The target is an Fe2OG dioxygenase domain-containing protein from Boreoeutheria, and the sequence used here may be a single domain of it. Its binding site combines an exposed β-strand edge, the neighbouring helix and a largely hydrophobic sheet surface bordered by charged residues.

Target sequence: HRDVRQKVQLAIAQAFGISASSLYLTKPTFFSRINSTEARTAHDEYWHAHVDKVTYGSFDYTSLLYLSDYLDDFGGGRFVFMEEGANKTVEPRAGRVSFFTSGSENLHRVERVHWGTRYAVTIAFTCNPDHSIADPAFT

Starting minibinder, 69 residues: MEIEVIRNSKGKVKAATMELPAEELIRFLEVLVAEAKKDKKKPVAVLDLNEELEKELRELIKKFKEKRQ

Folding the sequences together gives this model.
């Protein structure tokens, strides 16, 4: 049965016209939880704009697997690409995966969560084998 | 699986989205929970899983199973 990680890797390769074999996992996959209380105590100001390559160093492609639904499970918390002229927004929904290049072309932020709890998983890839980590049990 | 492409103002691909079916989402979460219980030396799947976070993951799994109906 196919692994979610492999599926995301193939989707990135298709969408950006690159070989799936040129992509390597980088940094451990991590689970994120954001709520209104945790946001007030968190020192990571997730609502400020940032570039993943600057923040994480090794990321070339970022993917976010959403595990909760905008407006059903939480308020605020949309993913916003900060583009000159007009922002573009991804509304989280369980099972939706957004993926994008990690460079400065995709400056982004997550809106503050005002109620409920926002859950997501980050799976990130690098094109540089020197930044790769051990592959989980795939094949 | 359909990939929906997001383009910048010049028409260049900047991002994309796709949708995973509930069954794959449930299986993914079940694997994460099982790994967290058995082996803390596998940080690739979950970095800071603790008892509270495991409980929340199990509640998500239950929620998704109920929504399949």
């Amino acid at each position: 049965h196919r692994d979610v990680r492999q599926k995301v890797q193939l989707a990135i390769a298709q969408a950006f016209g690159i070989s799936a074999s040129s992509l390597y996992l980088t940094k451990p996959t991590f689970f994120s939880r954001i709520n209104s209380t945790e946001a007030r105590t968190a020192h990571d100001e997730y609502w400020h704009a940032h570039v993943d390559k600057v923040t994480y160093g090794s990321f070339d492609y970022t993917s976010l697997l959403y595990l909760s639904d905008y407006l059903d499970d939480f308020g605020g918390g949309r993913f916003v690409f900060m583009e000159e002229g007009a922002n573009k927004t991804v509304e989280p929904r369980a099972g939706r995966v957004s993926f994008f290049t990690s460079g400065s072309e995709n400056l982004h932020r997550v809106e503050r969560v005002h109620w409920g709890t926002r859950y997501a998983v980050t799976i990130a890839f690098t094109c540089n084998p020197d930044h790769s980590i051990a592959d989980p049990a795939f094949t | 699986m359909e990939i929906e492409v997001i383009r910048n103002s010049k028409g260049k691909v900047k991002a994309a989205t796709m949708e995973l079916p509930a069954e794959e989402l449930i299986r993914f979460l079940e694997v994460l929970v099982a790994e967290a219980k058995k082996d803390k030396k596998k940080p690739v799947a979950v970095l800071d899983l603790n008892e509270e976070l495991e409980k929340e993951l199990r509640e998500l799994i239950k929620k998704f199973k109920e929504k399949r109906q």

All structures and outcomes described here come from a model, and although plausible, they have not been checked by experiment.

The binder's second strand pairs with the target's strand edge, and the following loop continues the pairing, with backbone hydrogen bonds to target F99, V97 and G95. Its two helices cover target L65, L67, F31 and Y119. Each design applies one or more swaps to the working design, the best found so far, and is compared with it. Swaps always name binder residues.

The first design, A16→Y + F64→L, leaves predicted affinity about the same. The tyrosine keeps the backbone bond to target F99 and reaches target A15 and F16. The leucine gives up the phenylalanine's contact with target L67 and only grazes A94. A gain may be offsetting a loss, or neither may matter much. The starting sequence remains the working design.

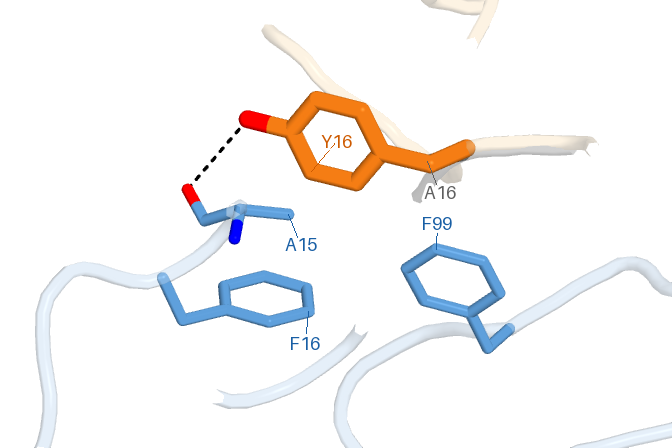
A16→Y beside target A15, F16 and F99, with the old side chain in gray, the new one in orange and target residues in blue. Here and below, any dashes link polar atoms that lie close in one sampled model; the description keeps to bonds found in a majority of the models.

R7→L + L25→H is predicted to bind more weakly and is dropped. Binder position 7 loses its backbone-mediated hydrogen bond to target K88. In the first helix, histidine still meets target A94 and G95 but no longer L65, perhaps because a polar ring suits that hydrophobic spot poorly. Either swap could be responsible.

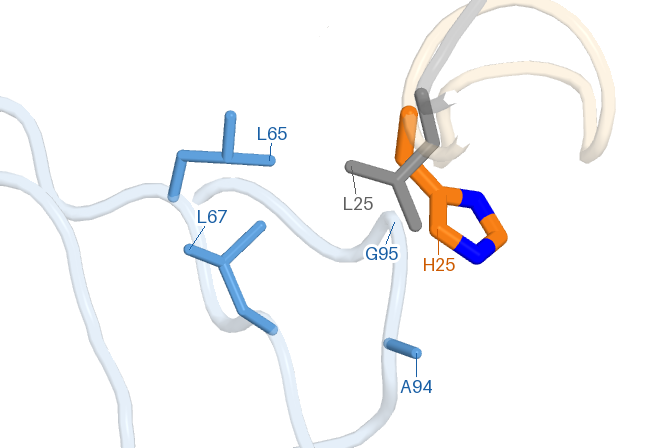
L25→H with target L65, L67, A94 and G95.

L32→W + L53→Q comes out ahead in the prediction. Binder L32, in the first helix, had no lasting contact with the target, whereas tryptophan spreads across target T29, F30, F31 and V121. In the second helix, glutamine lies against target F31 as leucine did. The large ring covering new, mostly hydrophobic surface is the likelier cause, although the swaps are not tested apart. Both enter the working design.

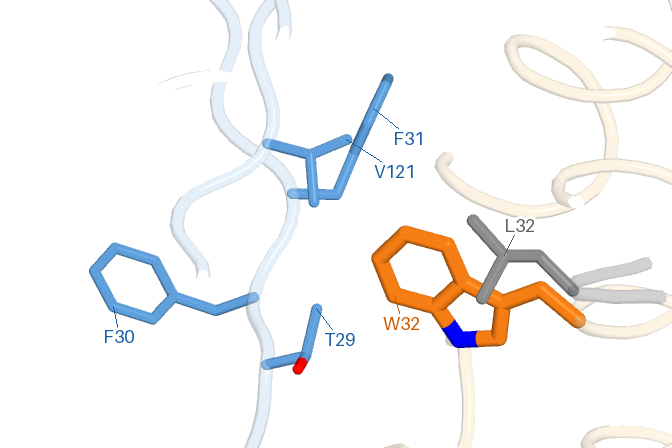
L32→W with target T29, F30, F31 and V121.

E56→F is predicted to be harmful. The glutamate, in the second helix, rests against target F31 and Y119 and forms a salt bridge with R33. Phenylalanine touches only R33, and binder Q53 also loses target F31. The ring seems to fit this space badly, so E56 stays.

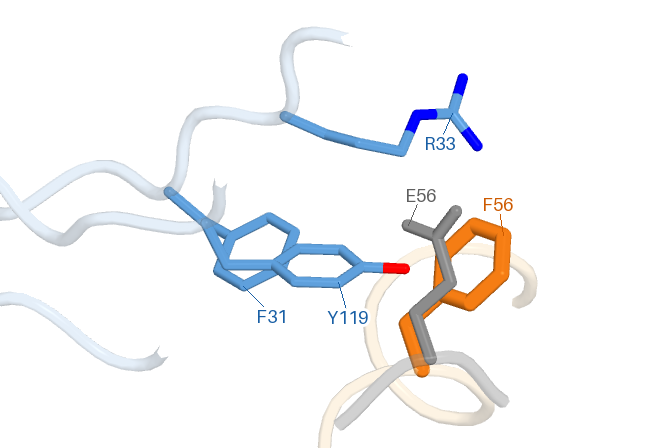
E56→F with target F31, R33 and Y119.

With Q53→R, predicted affinity decreases. Arginine preserves the contact with target F31 but brings its positive charge close to target R33. Repulsion between the two is a reasonable explanation, and the glutamine is kept.

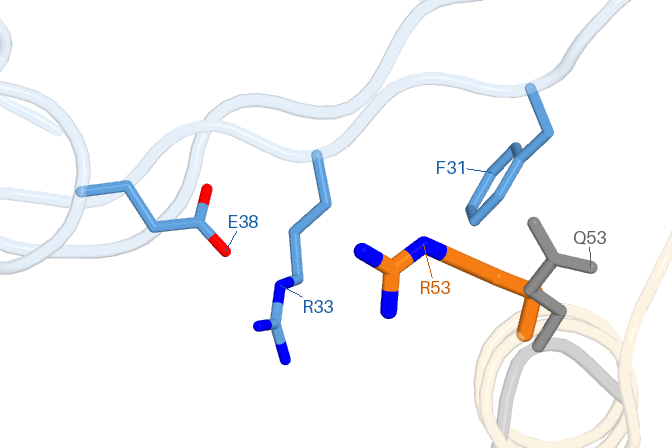
Q53→R with target F31, R33 and E38.

L29→E makes the binder less likely to bind, by the model, and is set aside. The leucine, in the first helix, sits against target L67, while glutamate finds no stable partner. Replacing a hydrophobic contact with a charge that prefers water probably accounts for the decline.

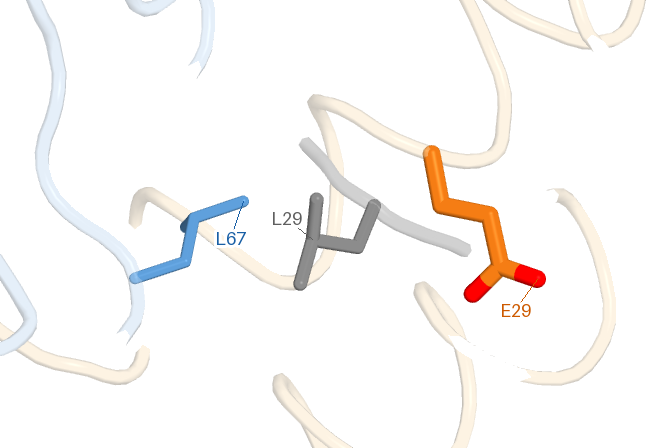
L29→E beside target L67.

E56→N is predicted to be harmless, though it brings no gain and is not adopted. Asparagine loses the salt bridge to target R33 yet stays against F31 and Y119. Set beside the phenylalanine result, this suggests that fitting against those aromatic residues matters more than the charge pair.

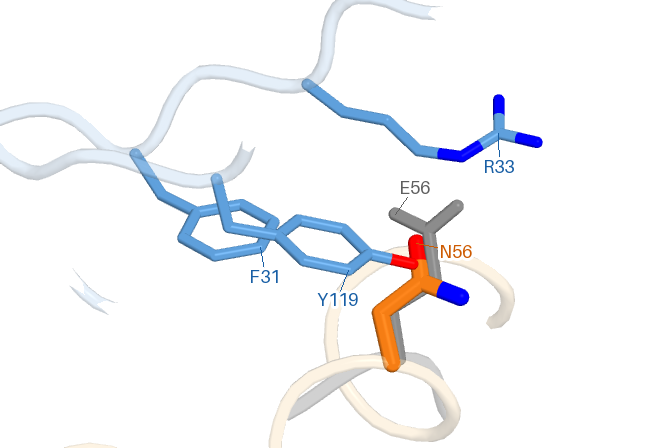
E56→N with target F31, R33 and Y119.

Q53→I comes out behind in the prediction. Isoleucine touches target F31 just as glutamine does, while binder W32 loses target F30 and picks up F138. These contacts do not clearly explain the result, but making position 53 more hydrophobic evidently does not help. Q53 remains.

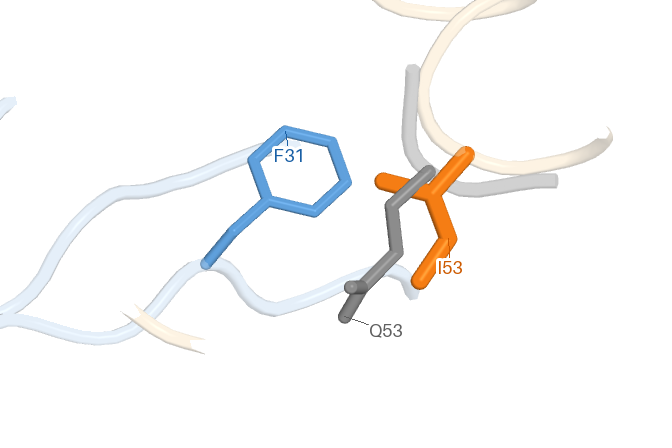
Q53→I beside target F31.

V44→K + V46→N makes no appreciable difference to predicted affinity. Both positions lie in the binder loop between the helices. Position 44 loses a glancing contact with target A134, and position 46 trades target H1 for P136. The loop appears tolerant of polar side chains, and the working design is unchanged.

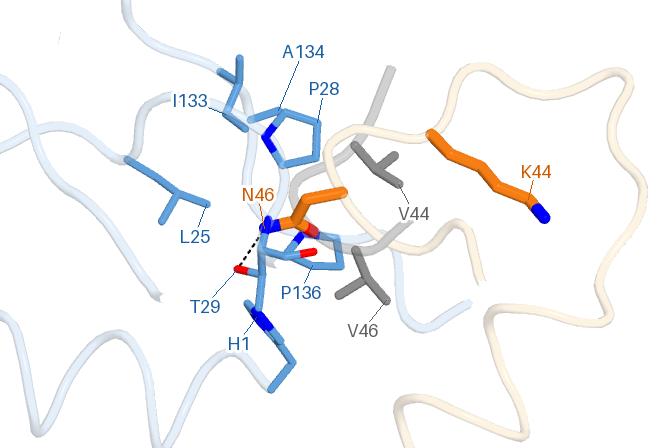
V44→K + V46→N among target H1, P28, T29, I133, A134 and P136.

F28→W also comes out level in the prediction and is not taken up. The phenylalanine, in the first helix, contacts target H1, V4, L65 and V121. Tryptophan keeps V4 but otherwise lies along the target helix at K7 and V8, apparently exchanging one surface for another of similar value.

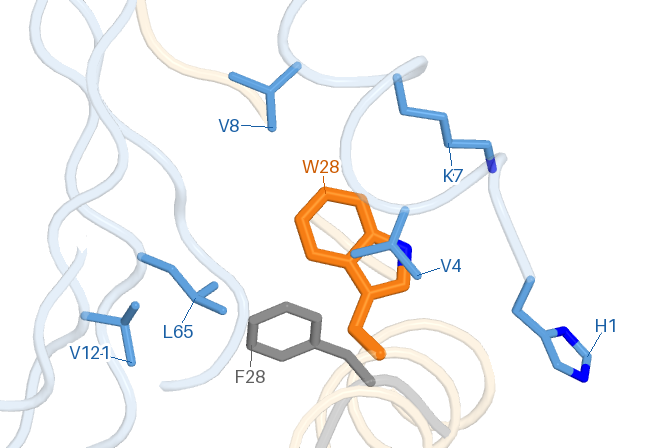
F28→W with target H1, V4, K7, V8, L65 and V121.

L57→Q + F64→V is predicted to bind more weakly and is discarded. These second-helix residues had covered target F31 (from position 57) and L67 and A94 (from position 64). The binder now shifts, with glutamine hydrogen-bonding to target T55 and the V51 backbone, and valine meeting target L107. The new bonds do not seem to replace the hydrophobic seating, though the two swaps cannot be judged separately.

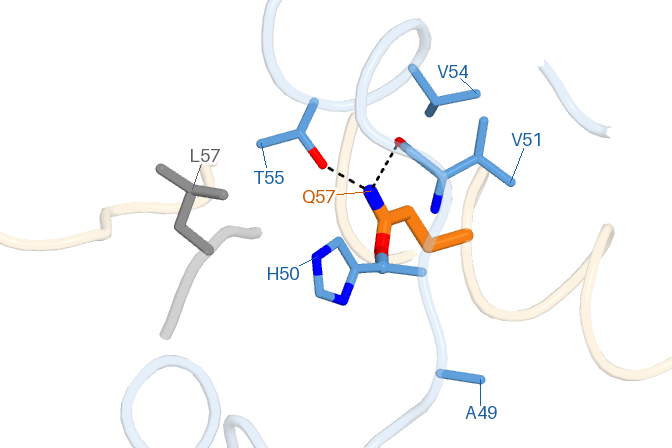
L57→Q with target H50, V51, V54 and T55, the old binder overlaid on the new pose.

For E24→W + E35→F, both in the first helix, the prediction is essentially unchanged. Tryptophan gives up the salt bridge to target K7 and instead lies over R2, D3, V4 and K7. Position 35 remains marginal, brushing target P136 and A137 rather than F138. The added aromatic surface earns no net benefit, and neither swap is kept.

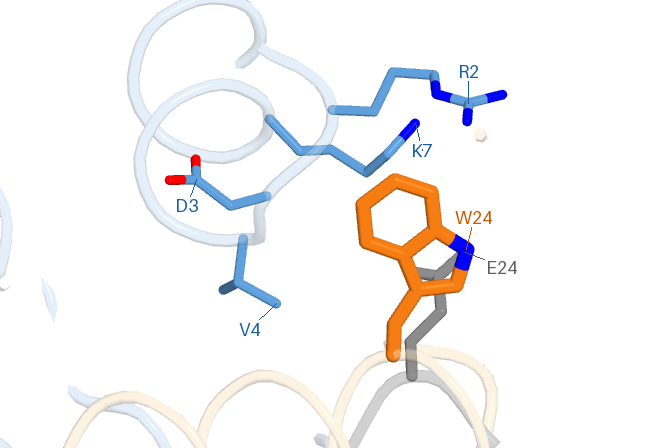
E24→W with target R2, D3, V4 and K7.

A16→T + E24→R lowers predicted affinity and is rejected. Threonine keeps both of alanine's interactions with target F99. Arginine forms a salt bridge with target D3, but it now places a positive charge beside K7, which the glutamate had paired with. That repulsion is a plausible cause, although a cost from the branched threonine cannot be excluded.

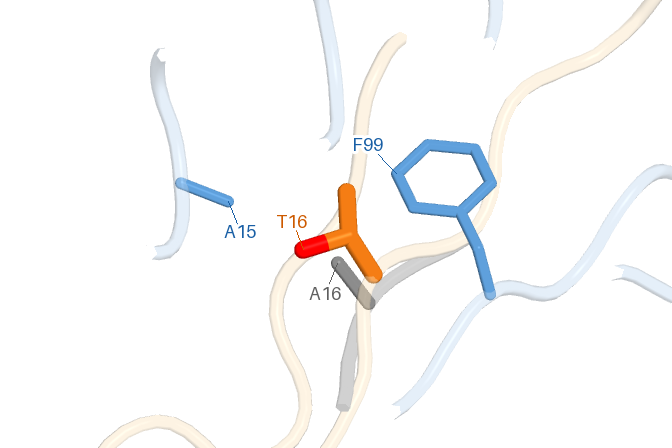
A16→T with target A15 and F99.

L29→R is far less likely to bind, by the model. Arginine still touches target L67, hydrogen-bonds to its backbone and forms a salt bridge with D73. However, the binder shifts, and its L20 and W32 lose target L65 and T29, respectively. Accommodating the long, charged side chain probably disturbs more than its new bonds repay, so L29 stays.

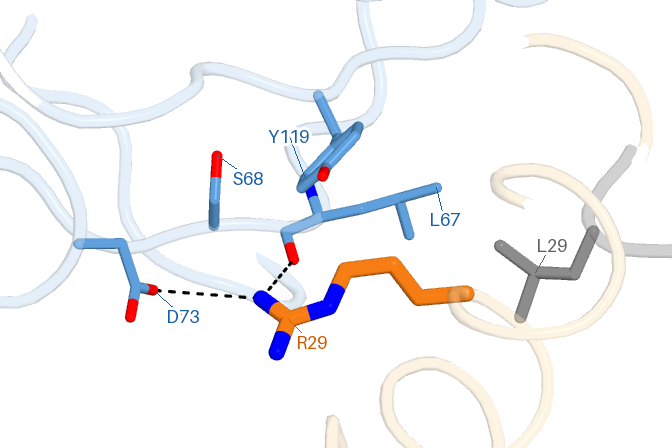
L29→R with target L67, S68, D73 and Y119, the old binder overlaid on the new pose.

L29→H is also predicted to be harmful and is not retained. Histidine fails to hold the contact with target L67, and the binder again moves. Since acidic, basic and polar aromatic replacements all do worse, this position appears to need a nonpolar side chain like leucine.

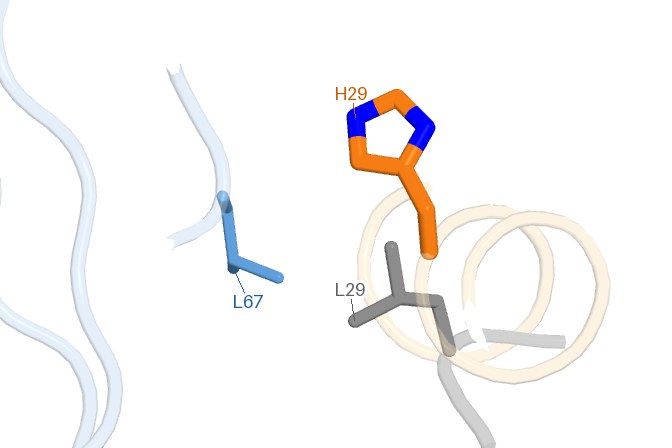
L29→H beside target L67.

N8→D + L20→G comes out behind the working design in the prediction and is dropped. In the loop after the second strand, glycine keeps the backbone bond to target G95 but loses leucine's side-chain contacts with V4, L65, G95 and V97. Aspartate loses a faint contact with target E83. The vacated hydrophobic space is the more obvious liability, though this pairing does not isolate it.

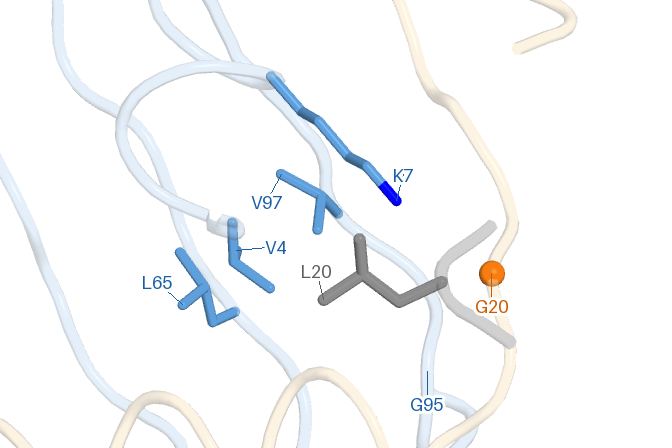
L20→G with target V4, K7, L65, G95 and V97.

Under F28→L, predicted affinity holds steady. Leucine contacts target D3, V4 and K7, leaving H1, L65 and V121. Phenylalanine, tryptophan and leucine all reach V4 and fare alike, which suggests that the exact shape of this hydrophobic residue matters little. F28 is retained.

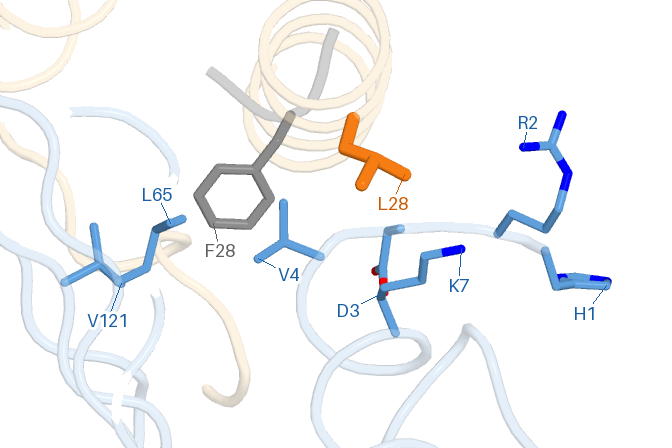
F28→L with target H1, D3, V4, K7, L65 and V121.

N8→D + M18→E is predicted to bind more weakly and is not carried forward. The methionine, on the second strand, lies among target K7, V8, A11, V97 and F99. Glutamate keeps only the K7 contact and the backbone pairing with V97, and a charge is probably ill-suited to this hydrophobic groove. Aspartate still skims target E83, itself acidic, and because N8→D appears in both this design and the L20→G design, it may share the blame.

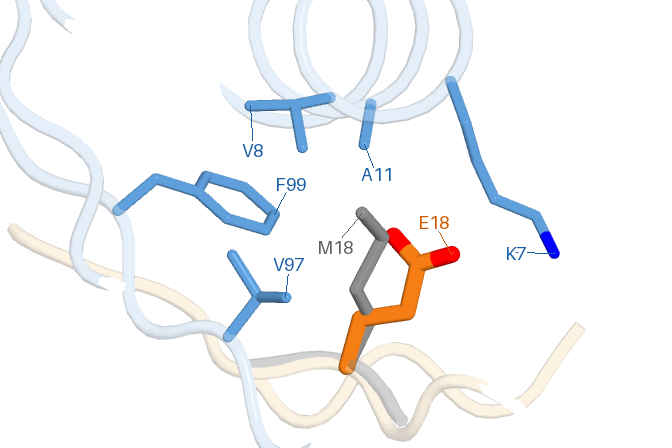
M18→E with target K7, V8, A11, V97 and F99.

With A16→G, predicted affinity increases, and the swap joins the working design. Glycine loses the methyl contact with target F99 but keeps the backbone pairing. Binder I3 now reaches target F99, binder M1 meets target K7, and binder K14 pairs its backbone with target T101. Removing the side chain may let the strand and its neighbours settle better. Tyrosine was tolerated here alongside another swap, however, so simple crowding is an incomplete explanation.

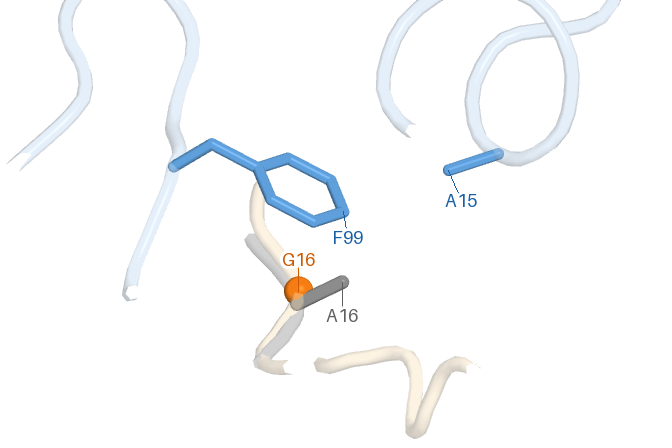
A16→G with target A15 and F99.

The best design overall carries A16→G + L32→W + L53→Q. It is predicted to bind far more tightly than the starting sequence, and the model is confident in its interface.

Final sequence: MEIEVIRNSKGKVKAGTMELPAEELIRFLEVWVAEAKKDKKKPVAVLDLNEEQEKELRELIKKFKEKRQ

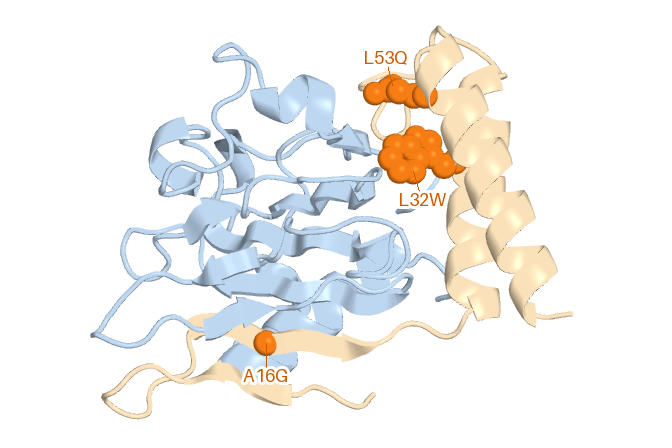
The final complex, with the target in pale blue, the binder in pale orange and the side chains that differ from the start as orange spheres.

Against this target, the predictions favor a binder that pairs its backbone with target G95, V97, F99 and T101, with glycine at binder position 16 opposite F99. They favor hydrophobic side chains around that pairing, namely binder M18 in the groove by target A11, V97 and F99, and binder L20 and L25 against target L65, although these were altered only in combination. The clearest requirement is binder L29 against target L67, while binder position 28 accepts hydrophobic residues of various sizes near target V4.

Around target F31, the preferred arrangement has tryptophan at binder position 32, leucine at 57, glutamine rather than arginine or isoleucine at 53, and glutamate or asparagine rather than phenylalanine at 56. The predictions argue against charged or polar residues at the hydrophobic contacts and against positive charge near target R33, and possibly near K7. New salt bridges and hydrogen bonds are not favored when they come with the binder shifting off its hydrophobic seat.